Variants of an Antibody Fv Against an ArsR-Family Regulator

The binder covers a strongly basic face of its target, where an arginine-rich helix meets the neighboring strands. The target is an ArsR-family transcriptional regulator from Coprothermobacter, a member of a family of DNA-binding proteins. The binder is an antibody Fv, one heavy and one light variable domain. Every structure and every verdict on binding here is computed; none comes from an experiment.

Target sequence: MSDYSNEQLLKDEMLVCNLADFFDIFGDTSRIKILLALHDKSLPVSSIAELTGLSASAVSHHLSLLRGRRVVKVERKGKYRVYELDDDHVSSVLKMAISHIQEVK
Starting binder, heavy and light chains: VH: QVQLVQSGAEVKKPGASVKVSCKASGYTFTYHIMHWVRQAPGQGLEWMGTIEPYFGYPNYAQKFQGRVSMTRDTSTSTVYMELSSLRYEDTAVYYCAREMEPPESKPDLATDFTLDYWGQGTLVTVSS VL: QSVLTQPASVSGSPGQSITISCTGTSSDVGDFNFVSWYQQHPGKAPKLMIYEVDERASGVSSRFSGSKSGNTASLTISGLQAEDEADYYCFSDLDNYSYVFGGGTKLTVL

A model of the two together, with the target as the first chain:
Amino acid sequence: MSDYSNEQLLKDEMLVCNLADFFDIFGDTSRIKILLALHDKSLPVSSIAELTGLSASAVSHHLSLLRGRRVVKVERKGKYRVYELDDDHVSSVLKMAISHIQEVK
Amino acid sequence: QVQLVQSGAEVKKPGASVKVSCKASGYTFTYHIMHWVRQAPGQGLEWMGTIEPYFGYPNYAQKFQGRVSMTRDTSTSTVYMELSSLRYEDTAVYYCAREMEPPESKPDLATDFTLDYWGQGTLVTVSS
Amino acid sequence: QSVLTQPASVSGSPGQSITISCTGTSSDVGDFNFVSWYQQHPGKAPKLMIYEVDERASGVSSRFSGSKSGNTASLTISGLQAEDEADYYCFSDLDNYSYVFGGGTKLTVL
């Protein structure tokens, strides 16, 4: 555990901004669907589109955003690329959030 | 038509900073990652980093970490590259280049390593 | 040193075919599966010619073709013409979040 106090964390403007930016990953229904589809899977755009019900264009756009933030990584399968999650913390946050939402019910 | 128009040439002293702009038109600005590439006189192309324009998130080549900042303004469809603590070896032409998106007919085609449109380049000269 | 090695120069006569290679120099970088090729005439910005190893960019002559074998990507230009004289660069992923150009190849048409 860091030796940081809450006062030190609040003074770290870069950390606070980066933390808010990290949570923006989860603020879109389409992105949530894509992240869930990629849980423990490596999938191409077309398969993600089928699983999520999103258009291939929308999936490709969101994956570009997520790759730019290092949330997903791309690997080659033959001529085409496949995507998978590259940040274990994303899955952990989703699990915690789902658990919370299910308790409130 | 897709156009990337960059700011004019700059002359800077060692230790200063430079900020180059690249204004995009003819496409949906937030749909395409923008790359920055430089070319020193008589030398090859060197990739510097990217800016994802929807959220404004950059990725930098390790060589430039700590000296480069890439930002954007969605209201003007403009990306910026700022390089600080300039050295003589930073003298180069600086290009912005747009990342291609897959065609609708081939959504699985890998295009996220493809730079389909380039700005005209901005000469930055570092001299005392 | 670039992890993508290209010959410094190649030359050919009008009407001939030439090949420019781009070889990965590190096994720790991906398989170089996402290779694109750019043409640059003096004083001008680069122009995309080939992407995804072998896909031709819109408006690019069928004289240009790309291929890959093992750790080497190749750009082949058939029916050489004077306007093909330029510098050529390959470009590929270094890792999932960063990229690298090859050192460049000057093509001279004799």
């Amino acid at each position: 555990m860091s030796d940081y106090s809450n006062e030190q964390l609040l003074k770290d403007e870069m950390l606070v901004c980066n933390l808010a930016d990290f949570f923006d990953i989860f603020g879109d229904t389409s992105r949530i669907k894509i992240l869930l589809a990629l849980h423990d899977k490596s999938l191409p755009v077309s398969s993600i589109a089928e699983l999520t019900g999103l258009s291939a264009s929308a999936v490709s756009h969101h994956l570009s955003l997520l790759r730019g933030r290092r949330v997903v990584k791309v690997e080659r399968k033959g001529k085409y690329r496949v995507y998978e999650l590259d940040d274990d913390h994303v899955s952990s946050v989703l699990k915690m959030a789902i658990s919370h939402i299910q308790e409130v019910k | 038509q897709v156009q990337l128009v960059q700011s004019g040439a700059e002359v800077k002293k060692p230790g200063a900073s430079v900020k180059v702009s690249c204004k995009a038109s003819g496409y949906t600005f937030t749909y395409h990652i923008m790359h920055w590439v430089r070319q020193a006189p008589g030398q090859g192309l060197e990739w510097m980093g990217t800016i994802e324009p929807y959220f404004g998130y950059p990725n930098y080549a390790q060589k430039f970490q700590g000296r480069v900042s890439m930002t954007r303004d969605t209201s003007t469809s403009t990306v910026y590259m700022e390089l600080s603590s300039l050295r003589y070896e930073d003298t180069a032409v600086y290009y912005c280049a747009r990342e291609m998106e897959p065609p609708e007919s081939k959504p699985d085609l890998a295009t996220d390593f493809t730079l389909d449109y380039w700005g005209q380049g901005t000469l930055v000269t570092v001299s005392s | 040193q670039s992890v993508l090695t290209q010959p410094a120069s190649v030359s050919g006569s009008p009407g001939q075919s030439i090949t420019i290679s781009c070889t990965g120099t590190s096994s720790d970088v991906g398989d170089f599966n996402f290779v694109s090729w750019y043409q640059q005439h003096p004083g001008k910005a680069p122009k995309l010619m080939i992407y995804e190893v072998d896909e031709r960019a819109s408006g690019v002559s069928s004289r240009f073709s790309g291929s890959k074998s093992g750790n080497t990507a190749s750009l082949t230009i058939s029916g050489l013409q004077a306007e093909d004289e330029a510098d050529y660069y390959c470009f590929s992923d270094l890792d999932n979040y960063s990229y690298v150009f090859g050192g460049g190849t000057k093509l001279t048409v004799l």

Residues are numbered sequentially along each chain. In the starting model, the second heavy loop (CDR-H2) lies along the target helix near Leu65 and Arg69. The third (CDR-H3) reaches target Ala56, Ser46 and Arg67, while the light chain faces the strands and their lysines and arginines. This design is the first reference; each variant is built on the current reference and compared with it.

1. This variant carries heavy Tyr57 to Trp (CDR-H2), heavy Asp108 to His (CDR-H3) and light Phe34 to Gln (CDR-L1). Tyr57 packs on and hydrogen-bonds to target Asp21 and Arg69. Asp108 hydrogen-bonds to target Ser46 and to the backbone of Val45 and Ser46, and Phe34 packs on target Arg76 and Arg81. Predicted affinity decreases greatly, and the reference stays. The model finds no reliable placement, so no new contacts can be read. Losing the negative charge of Asp108 may contribute, but the three mutations cannot be separated.

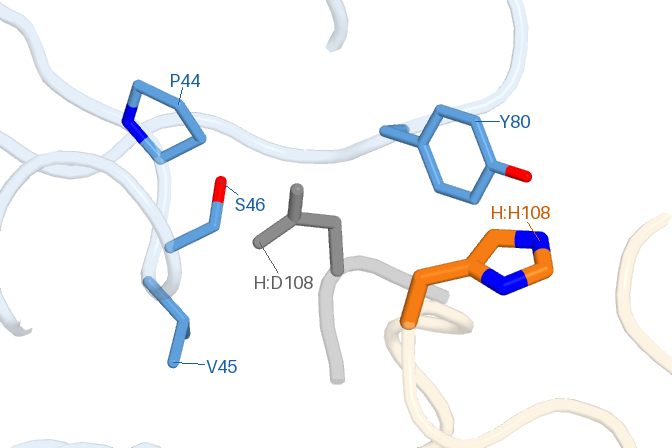
Heavy Asp108 to His, with the old side chain in gray, the new one in orange, and target Pro44, Val45, Ser46 and Tyr80 in blue. The close-ups each come from a single predicted structure, whose polar contacts are dashed; the description keeps to bonds found in a majority of the models.

2. Here heavy Tyr54 becomes Phe (CDR-H2), light Asp54 becomes Phe (CDR-L2) and light Tyr97 becomes Phe (CDR-L3). Tyr54 packs on target Leu65, light Asp54 forms a salt bridge with target Lys79, and Tyr97 packs on target Arg70 and hydrogen-bonds to Asp86. The variant is predicted to bind much more weakly, so the reference is kept. Again the binder has no dependable position in the model. Phe at light 54 cannot pair with a lysine's charge, a plausible part of the loss.

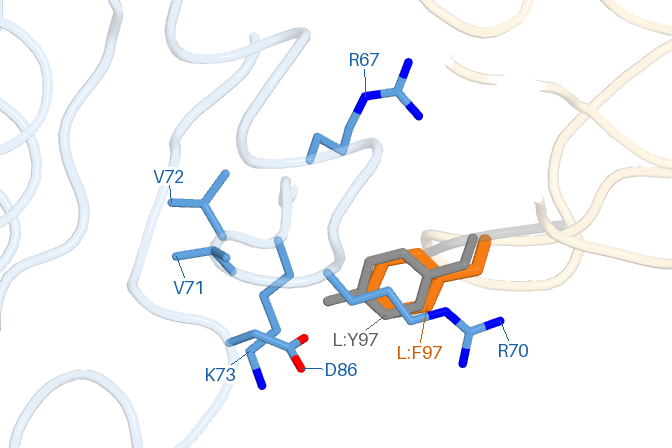
Light Tyr97 to Phe, near target Arg67, Arg70, Val71, Val72, Lys73 and Asp86.

3. Two mutations are combined: heavy Tyr57 to Leu and light Asp54 to Asn. The first replaces the aromatic residue that contacts target Asp21 and Arg69; the second, the acid paired with target Lys79. The pair is computed to be highly unfavorable, and the reference is unchanged. The predicted complex is too uncertain to yield contacts. Leu offers neither a ring nor a hydroxyl, and Asn has no charge, so either change could matter.

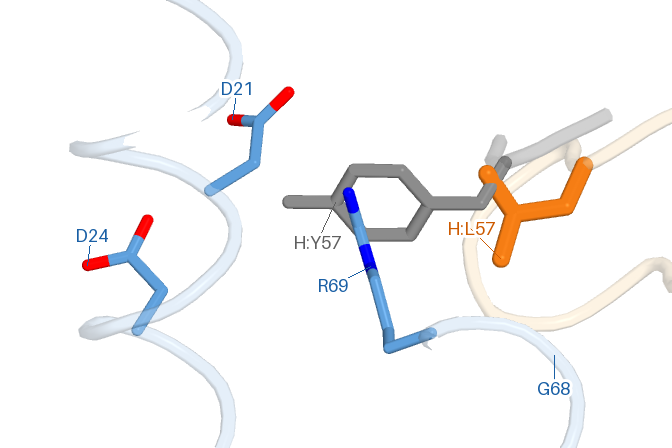
Heavy Tyr57 to Leu, near target Asp21, Asp24, Gly68 and Arg69.

4. Heavy Glu52 to Ser, heavy Tyr57 to Phe and light Tyr97 to Thr come together. Glu52, in CDR-H2, packs on target Leu65; Tyr57 and Tyr97 make the contacts already described. This variant is predicted to bind more weakly, and the reference remains. Phe57 still packs on target Arg69 but loses Asp21, while Ser52 and Thr97 hold no lasting contact. Heavy Asn59 also gives up its hydrogen bond to the backbone of target Gly68. The smaller side chains at 52 and 97 probably leave less surface to pack.

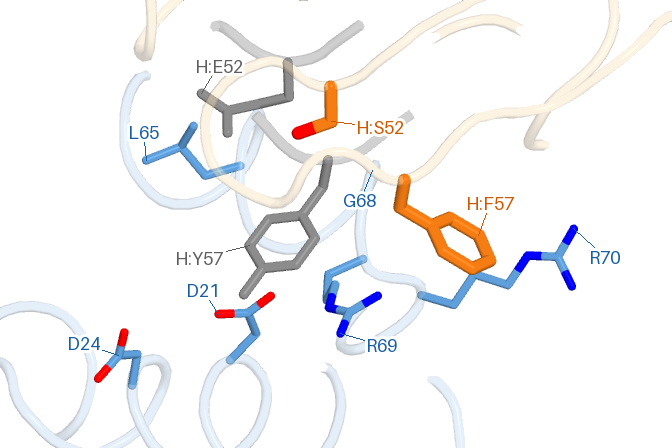
Heavy Tyr57 to Phe and heavy Glu52 to Ser, near target Asp21, Asp24, Leu65, Gly68, Arg69 and Arg70.

5. Heavy Phe55 to Leu joins light Tyr97 to Phe. Phe55, at the tip of CDR-H2, packs on target Arg31 and Leu65; Tyr97 contacts target Arg70 and Asp86. The two mutations are predicted to diminish binding severely, leaving the reference in place. No trustworthy arrangement emerges from the model. Leu lacks the aromatic ring of Phe, and Phe lacks the hydroxyl of Tyr; the result does not say which loss weighs more.

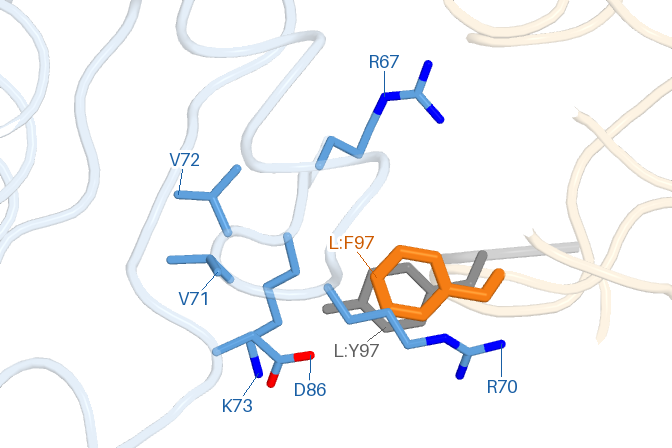
Light Tyr97 to Phe, laid onto the earlier pose, near target Arg67, Arg70, Val71, Val72, Lys73 and Asp86.

6. The mutations are heavy Asn59 to Gly (CDR-H2) and light Glu55 to Leu (CDR-L2). Asn59 hydrogen-bonds to target Arg70 and to the backbone of Gly68; Glu55 forms a salt bridge with target Lys79. Predicted affinity falls steeply, and the reference stands. The model cannot settle the binder on the target. Gly has no side chain to hydrogen-bond and Leu no charge to offer lysine, so both changes are suspects.

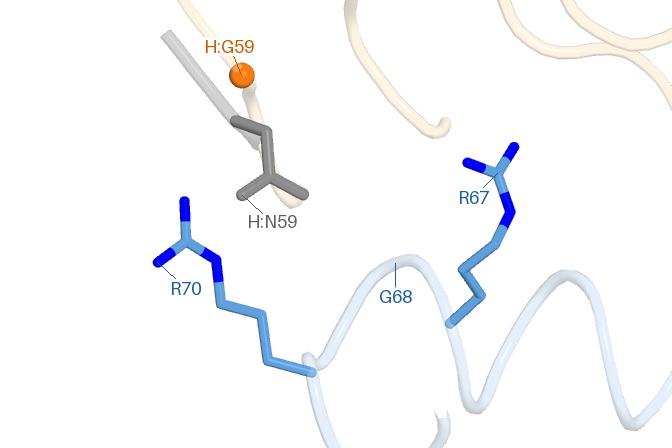
Heavy Asn59 to Gly, near target Arg67, Gly68 and Arg70.

7. Heavy Tyr31 to Ser (CDR-H1) is paired with heavy Tyr57 to Phe. Tyr31 packs on target His61, and Tyr57 contacts target Asp21 and Arg69. Predicted binding is essentially unchanged, and the reference is retained. Ser31 hardly reaches His61, but heavy Phe55 now packs on His61 and His62, and Phe57 packs on target Leu65 and Arg69. Heavy Glu52 and Tyr54 lose Leu65, and Asn59 loses the Gly68 backbone. The new contacts may roughly offset the lost ones.

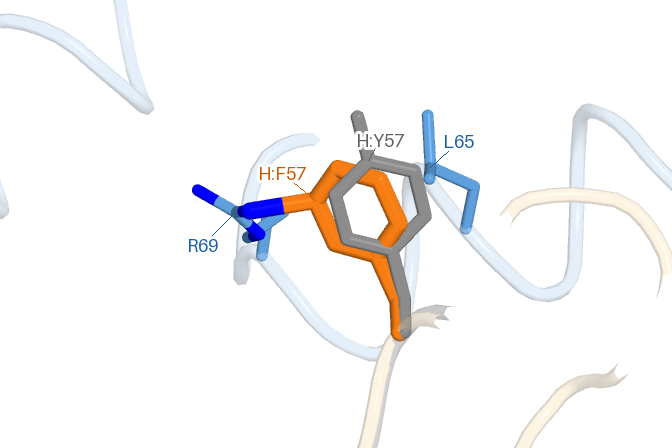
Heavy Tyr57 to Phe, with the old binder laid onto the new pose, near target Leu65 and Arg69.

8. Heavy Pro107 to Ile (CDR-H3) comes with light Tyr97 to Asp. Pro107 packs on target Ala56, while Tyr97 packs on target Arg70 and hydrogen-bonds to Asp86. The combination is computed to be strongly unfavorable; the reference does not change. Its pose is too unsure to interpret. An acid at light 97 would probably be repelled by target Asp86, although the Pro107 mutation may share the blame.

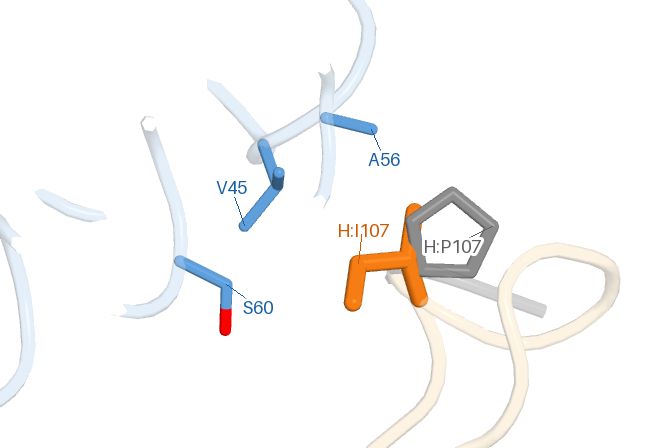
Heavy Pro107 to Ile, near target Val45, Ala56 and Ser60.

9. Three mutations are made: heavy Asn59 to Arg, heavy Phe113 to Ile (CDR-H3) and light Tyr97 to Phe. Asn59 bonds to target Arg70 and the Gly68 backbone, Phe113 packs on target Val74, and Tyr97 contacts target Arg70 and Asp86. Predicted affinity decreases, so the reference holds. Arg59 keeps only the Gly68 bond, Phe97 only its packing on Arg70, and Ile113 nothing steady. Heavy Glu99 and light Tyr99 also lose target Arg67. Placing Arg beside target Arg70 likely brings like charges together.

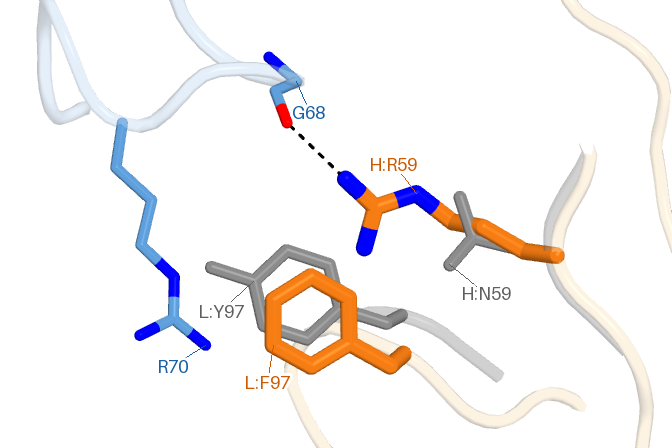
Light Tyr97 to Phe and heavy Asn59 to Arg, with the old binder laid onto the new pose, near target Gly68 and Arg70.

10. In CDR-H2, heavy Phe55 becomes Trp and heavy Asn59 becomes Gln. Phe55 packs on target Arg31 and Leu65; Asn59 bonds to target Arg70 and the Gly68 backbone. The variant is predicted to bind more weakly, and the reference persists. Trp55 actually touches more of the target, adding Ile25 and Arg69, but Gln59 only grazes Arg70 and heavy Phe113 leaves Val74. The longer Gln side chain may not fit where Asn does.

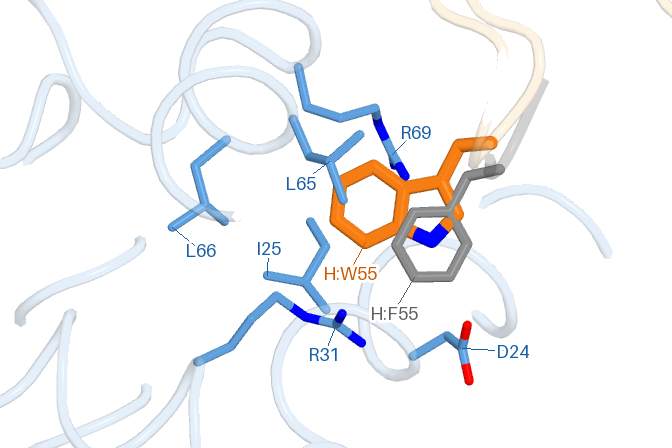
Heavy Phe55 to Trp, near target Asp24, Ile25, Arg31, Leu65, Leu66 and Arg69.

11. Heavy Glu104 to Pro and heavy Asp116 to Ala both fall in CDR-H3. Neither original residue has a steady contact with the target. Predicted affinity increases, and both mutations enter the new reference. Pro104 and Ala116 do not touch the target either, but heavy Phe113 now also packs on target Arg67, and light Phe34 on Val74. The contacts do not show how the mutations bring this about, or which one matters.

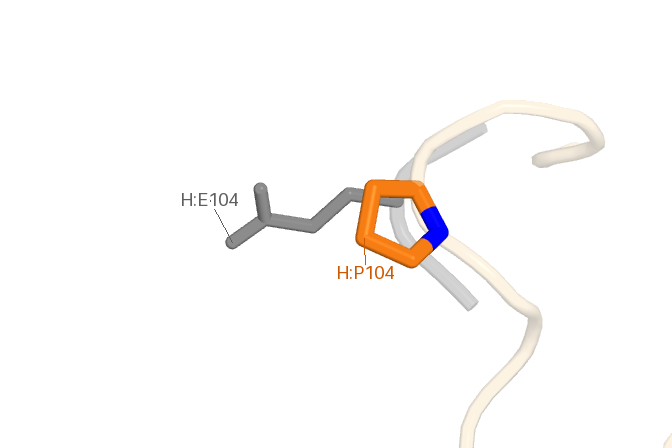
Heavy Glu104 to Pro, with no target residue close enough to be drawn.

12. On the updated reference, heavy Ile33 becomes Pro (CDR-H1) and heavy Phe55 becomes Leu. Ile33 lies at the fringe of target Ser64, Arg67 and Gly68; Phe55 now packs on target Asp24, Ile25 and Arg69. The two are predicted to diminish binding drastically, and the reference is kept. The model gives no firm pose. Leu55 again removes an aromatic ring, but Pro33 may also disturb its loop.

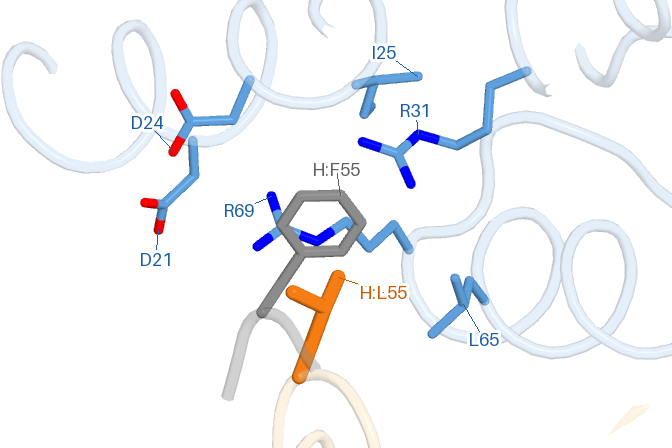
Heavy Phe55 to Leu, near target Asp21, Asp24, Ile25, Arg31, Leu65 and Arg69.

13. The mutations are heavy Asp112 to Val, heavy Phe113 to Trp and light Asp54 to Asn. Asp112, in CDR-H3, forms salt bridges with target Arg67 and Arg81 and a hydrogen bond to Tyr83. Phe113 packs on target Arg67 and Val74, and light Asp54 pairs with Lys79. This set is computed to be unfavorable, and the reference survives. Val112 merely packs on Arg67, Trp113 keeps only Val74, and Asn54 has no steady contact. Two acids facing basic residues are gone, which probably costs attraction.

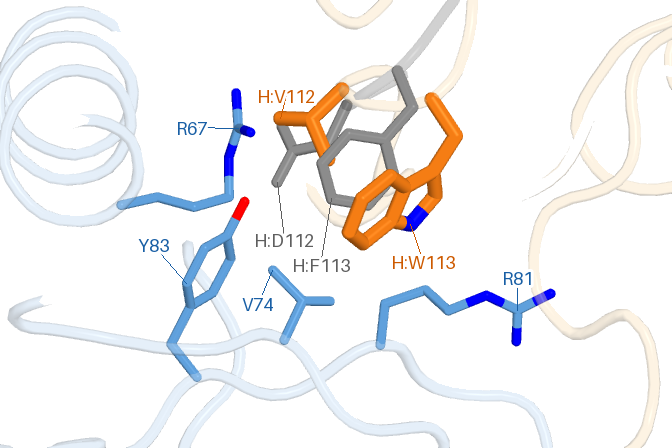
Heavy Asp112 to Val and heavy Phe113 to Trp, near target Arg67, Val74, Arg81 and Tyr83.

14. Heavy Ile33 to Glu is joined by light Phe34 to Asp. Ile33 sits at the edge of the contact with target Ser64, Arg67 and Gly68, and Phe34 packs on target Val74, Glu75 and Arg76. Predicted binding weakens markedly, so the reference is not replaced. Contacts cannot be assigned with any confidence. Although the area is basic, Asp cannot supply the packing surface of Phe, which may explain part of the drop.

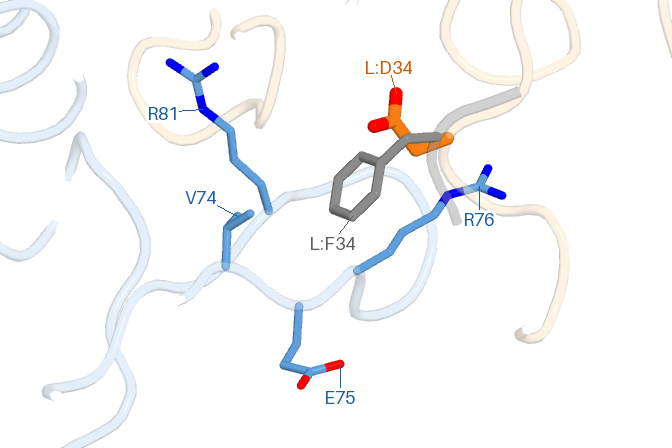
Light Phe34 to Asp, laid onto the earlier pose, near target Val74, Glu75, Arg76 and Arg81.

15. Two CDR-H3 residues become serine: heavy Glu99 and heavy Leu109. Glu99 forms a salt bridge with target Arg67, and the backbone of Leu109 hydrogen-bonds to target Arg81. The variant is predicted to bind far more weakly, and the reference stays. Neither serine keeps a steady contact, and heavy Pro107 leaves Ala56. Heavy Asp112 gains a hydrogen bond to target Ser64 but loses Tyr83. Losing the charge that faces Arg67 is a likely contributor.

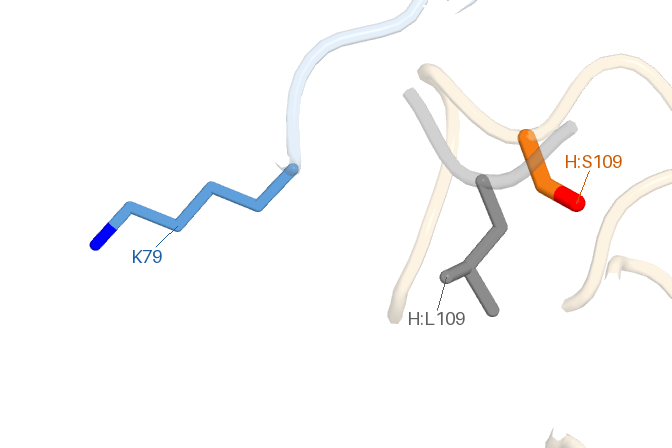
Heavy Leu109 to Ser, near target Lys79.

16. Heavy Ala110 to Leu and heavy Thr114 to Val (CDR-H3) accompany light Gly30 to Arg (CDR-L1). Ala110 packs on target Arg81; the other two have no steady contact. The trio is predicted to boost binding, and all three mutations join the reference. Leu110 packs on target Val74, where heavy Phe113 no longer does, while heavy Pro102 reaches Ser60 and Asp112 packs on Tyr83. Val114 and Arg30 still touch nothing steadily. The larger nonpolar Leu probably suits Val74, though its share is not isolated.

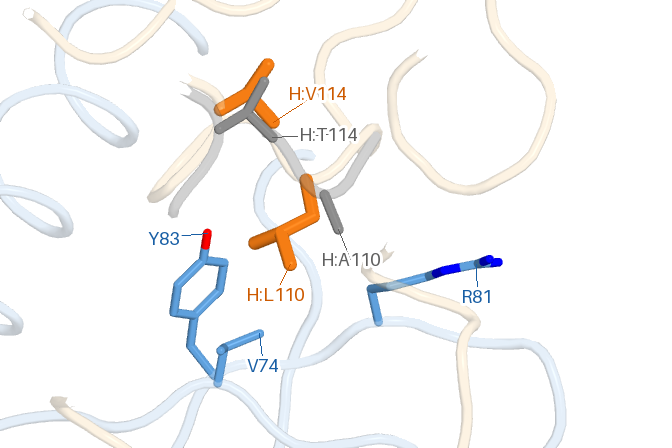
Heavy Ala110 to Leu and heavy Thr114 to Val, near target Val74, Arg81 and Tyr83.

The last reference is the best design overall. It carries heavy Glu104 to Pro, Asp116 to Ala, Ala110 to Leu and Thr114 to Val, plus light Gly30 to Arg. It is predicted to bind far more tightly than the start, with moderate confidence in the modelled interface.

Final binder, heavy and light chains: VH: QVQLVQSGAEVKKPGASVKVSCKASGYTFTYHIMHWVRQAPGQGLEWMGTIEPYFGYPNYAQKFQGRVSMTRDTSTSTVYMELSSLRYEDTAVYYCAREMEPPPSKPDLLTDFVLAYWGQGTLVTVSS VL: QSVLTQPASVSGSPGQSITISCTGTSSDVRDFNFVSWYQQHPGKAPKLMIYEVDERASGVSSRFSGSKSGNTASLTISGLQAEDEADYYCFSDLDNYSYVFGGGTKLTVL

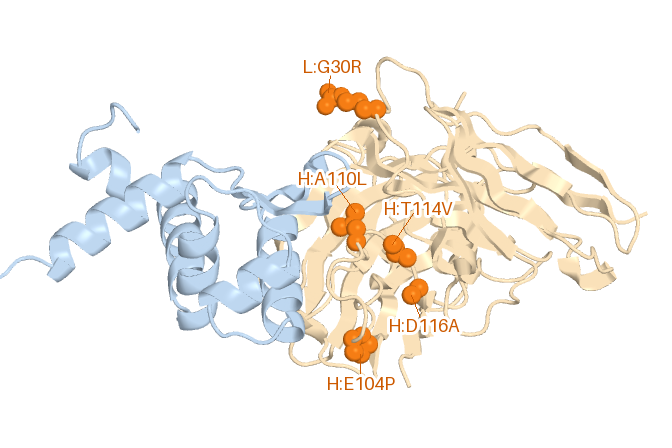
The whole final complex, with the target in pale blue, the binder in pale orange, and the side chains that differ from the start as orange spheres.

What does this target want from a binder? The predictions favor acids facing its basic residues: heavy Glu99 and Asp112 at target Arg67, and light Asp54 and Glu55 at Lys79 in the starting model. Every variant that removes one of them declines, always alongside other mutations. Heavy Asp108 belongs at target Ser46, where its replacement by His also coincides with a loss.

Along the helix, the predictions favor an aromatic side chain at heavy 55: Leu accompanies large losses twice, and Trp a smaller one. At heavy 57, Tyr or Phe seems workable, since Phe appears once without a net loss; Trp and Leu come with large ones. Heavy 59 favors Asn, as Gly, Arg and Gln all accompany declines. On the light chain, Phe34 and Tyr97 are best kept. Even Phe at 97, lacking only the hydroxyl, never appears in a variant that holds its ground.

Both gains come from mutations in or beside existing contacts, mostly in CDR-H3, that leave these key residues alone. A larger nonpolar residue at heavy 110, near target Val74, is worth considering. What to avoid is stripping acids from the basic face, adding positive charge beside target Arg70, or trading aromatic residues for small or charged ones. Because every variant combines mutations, these remain predicted preferences, not proven single effects.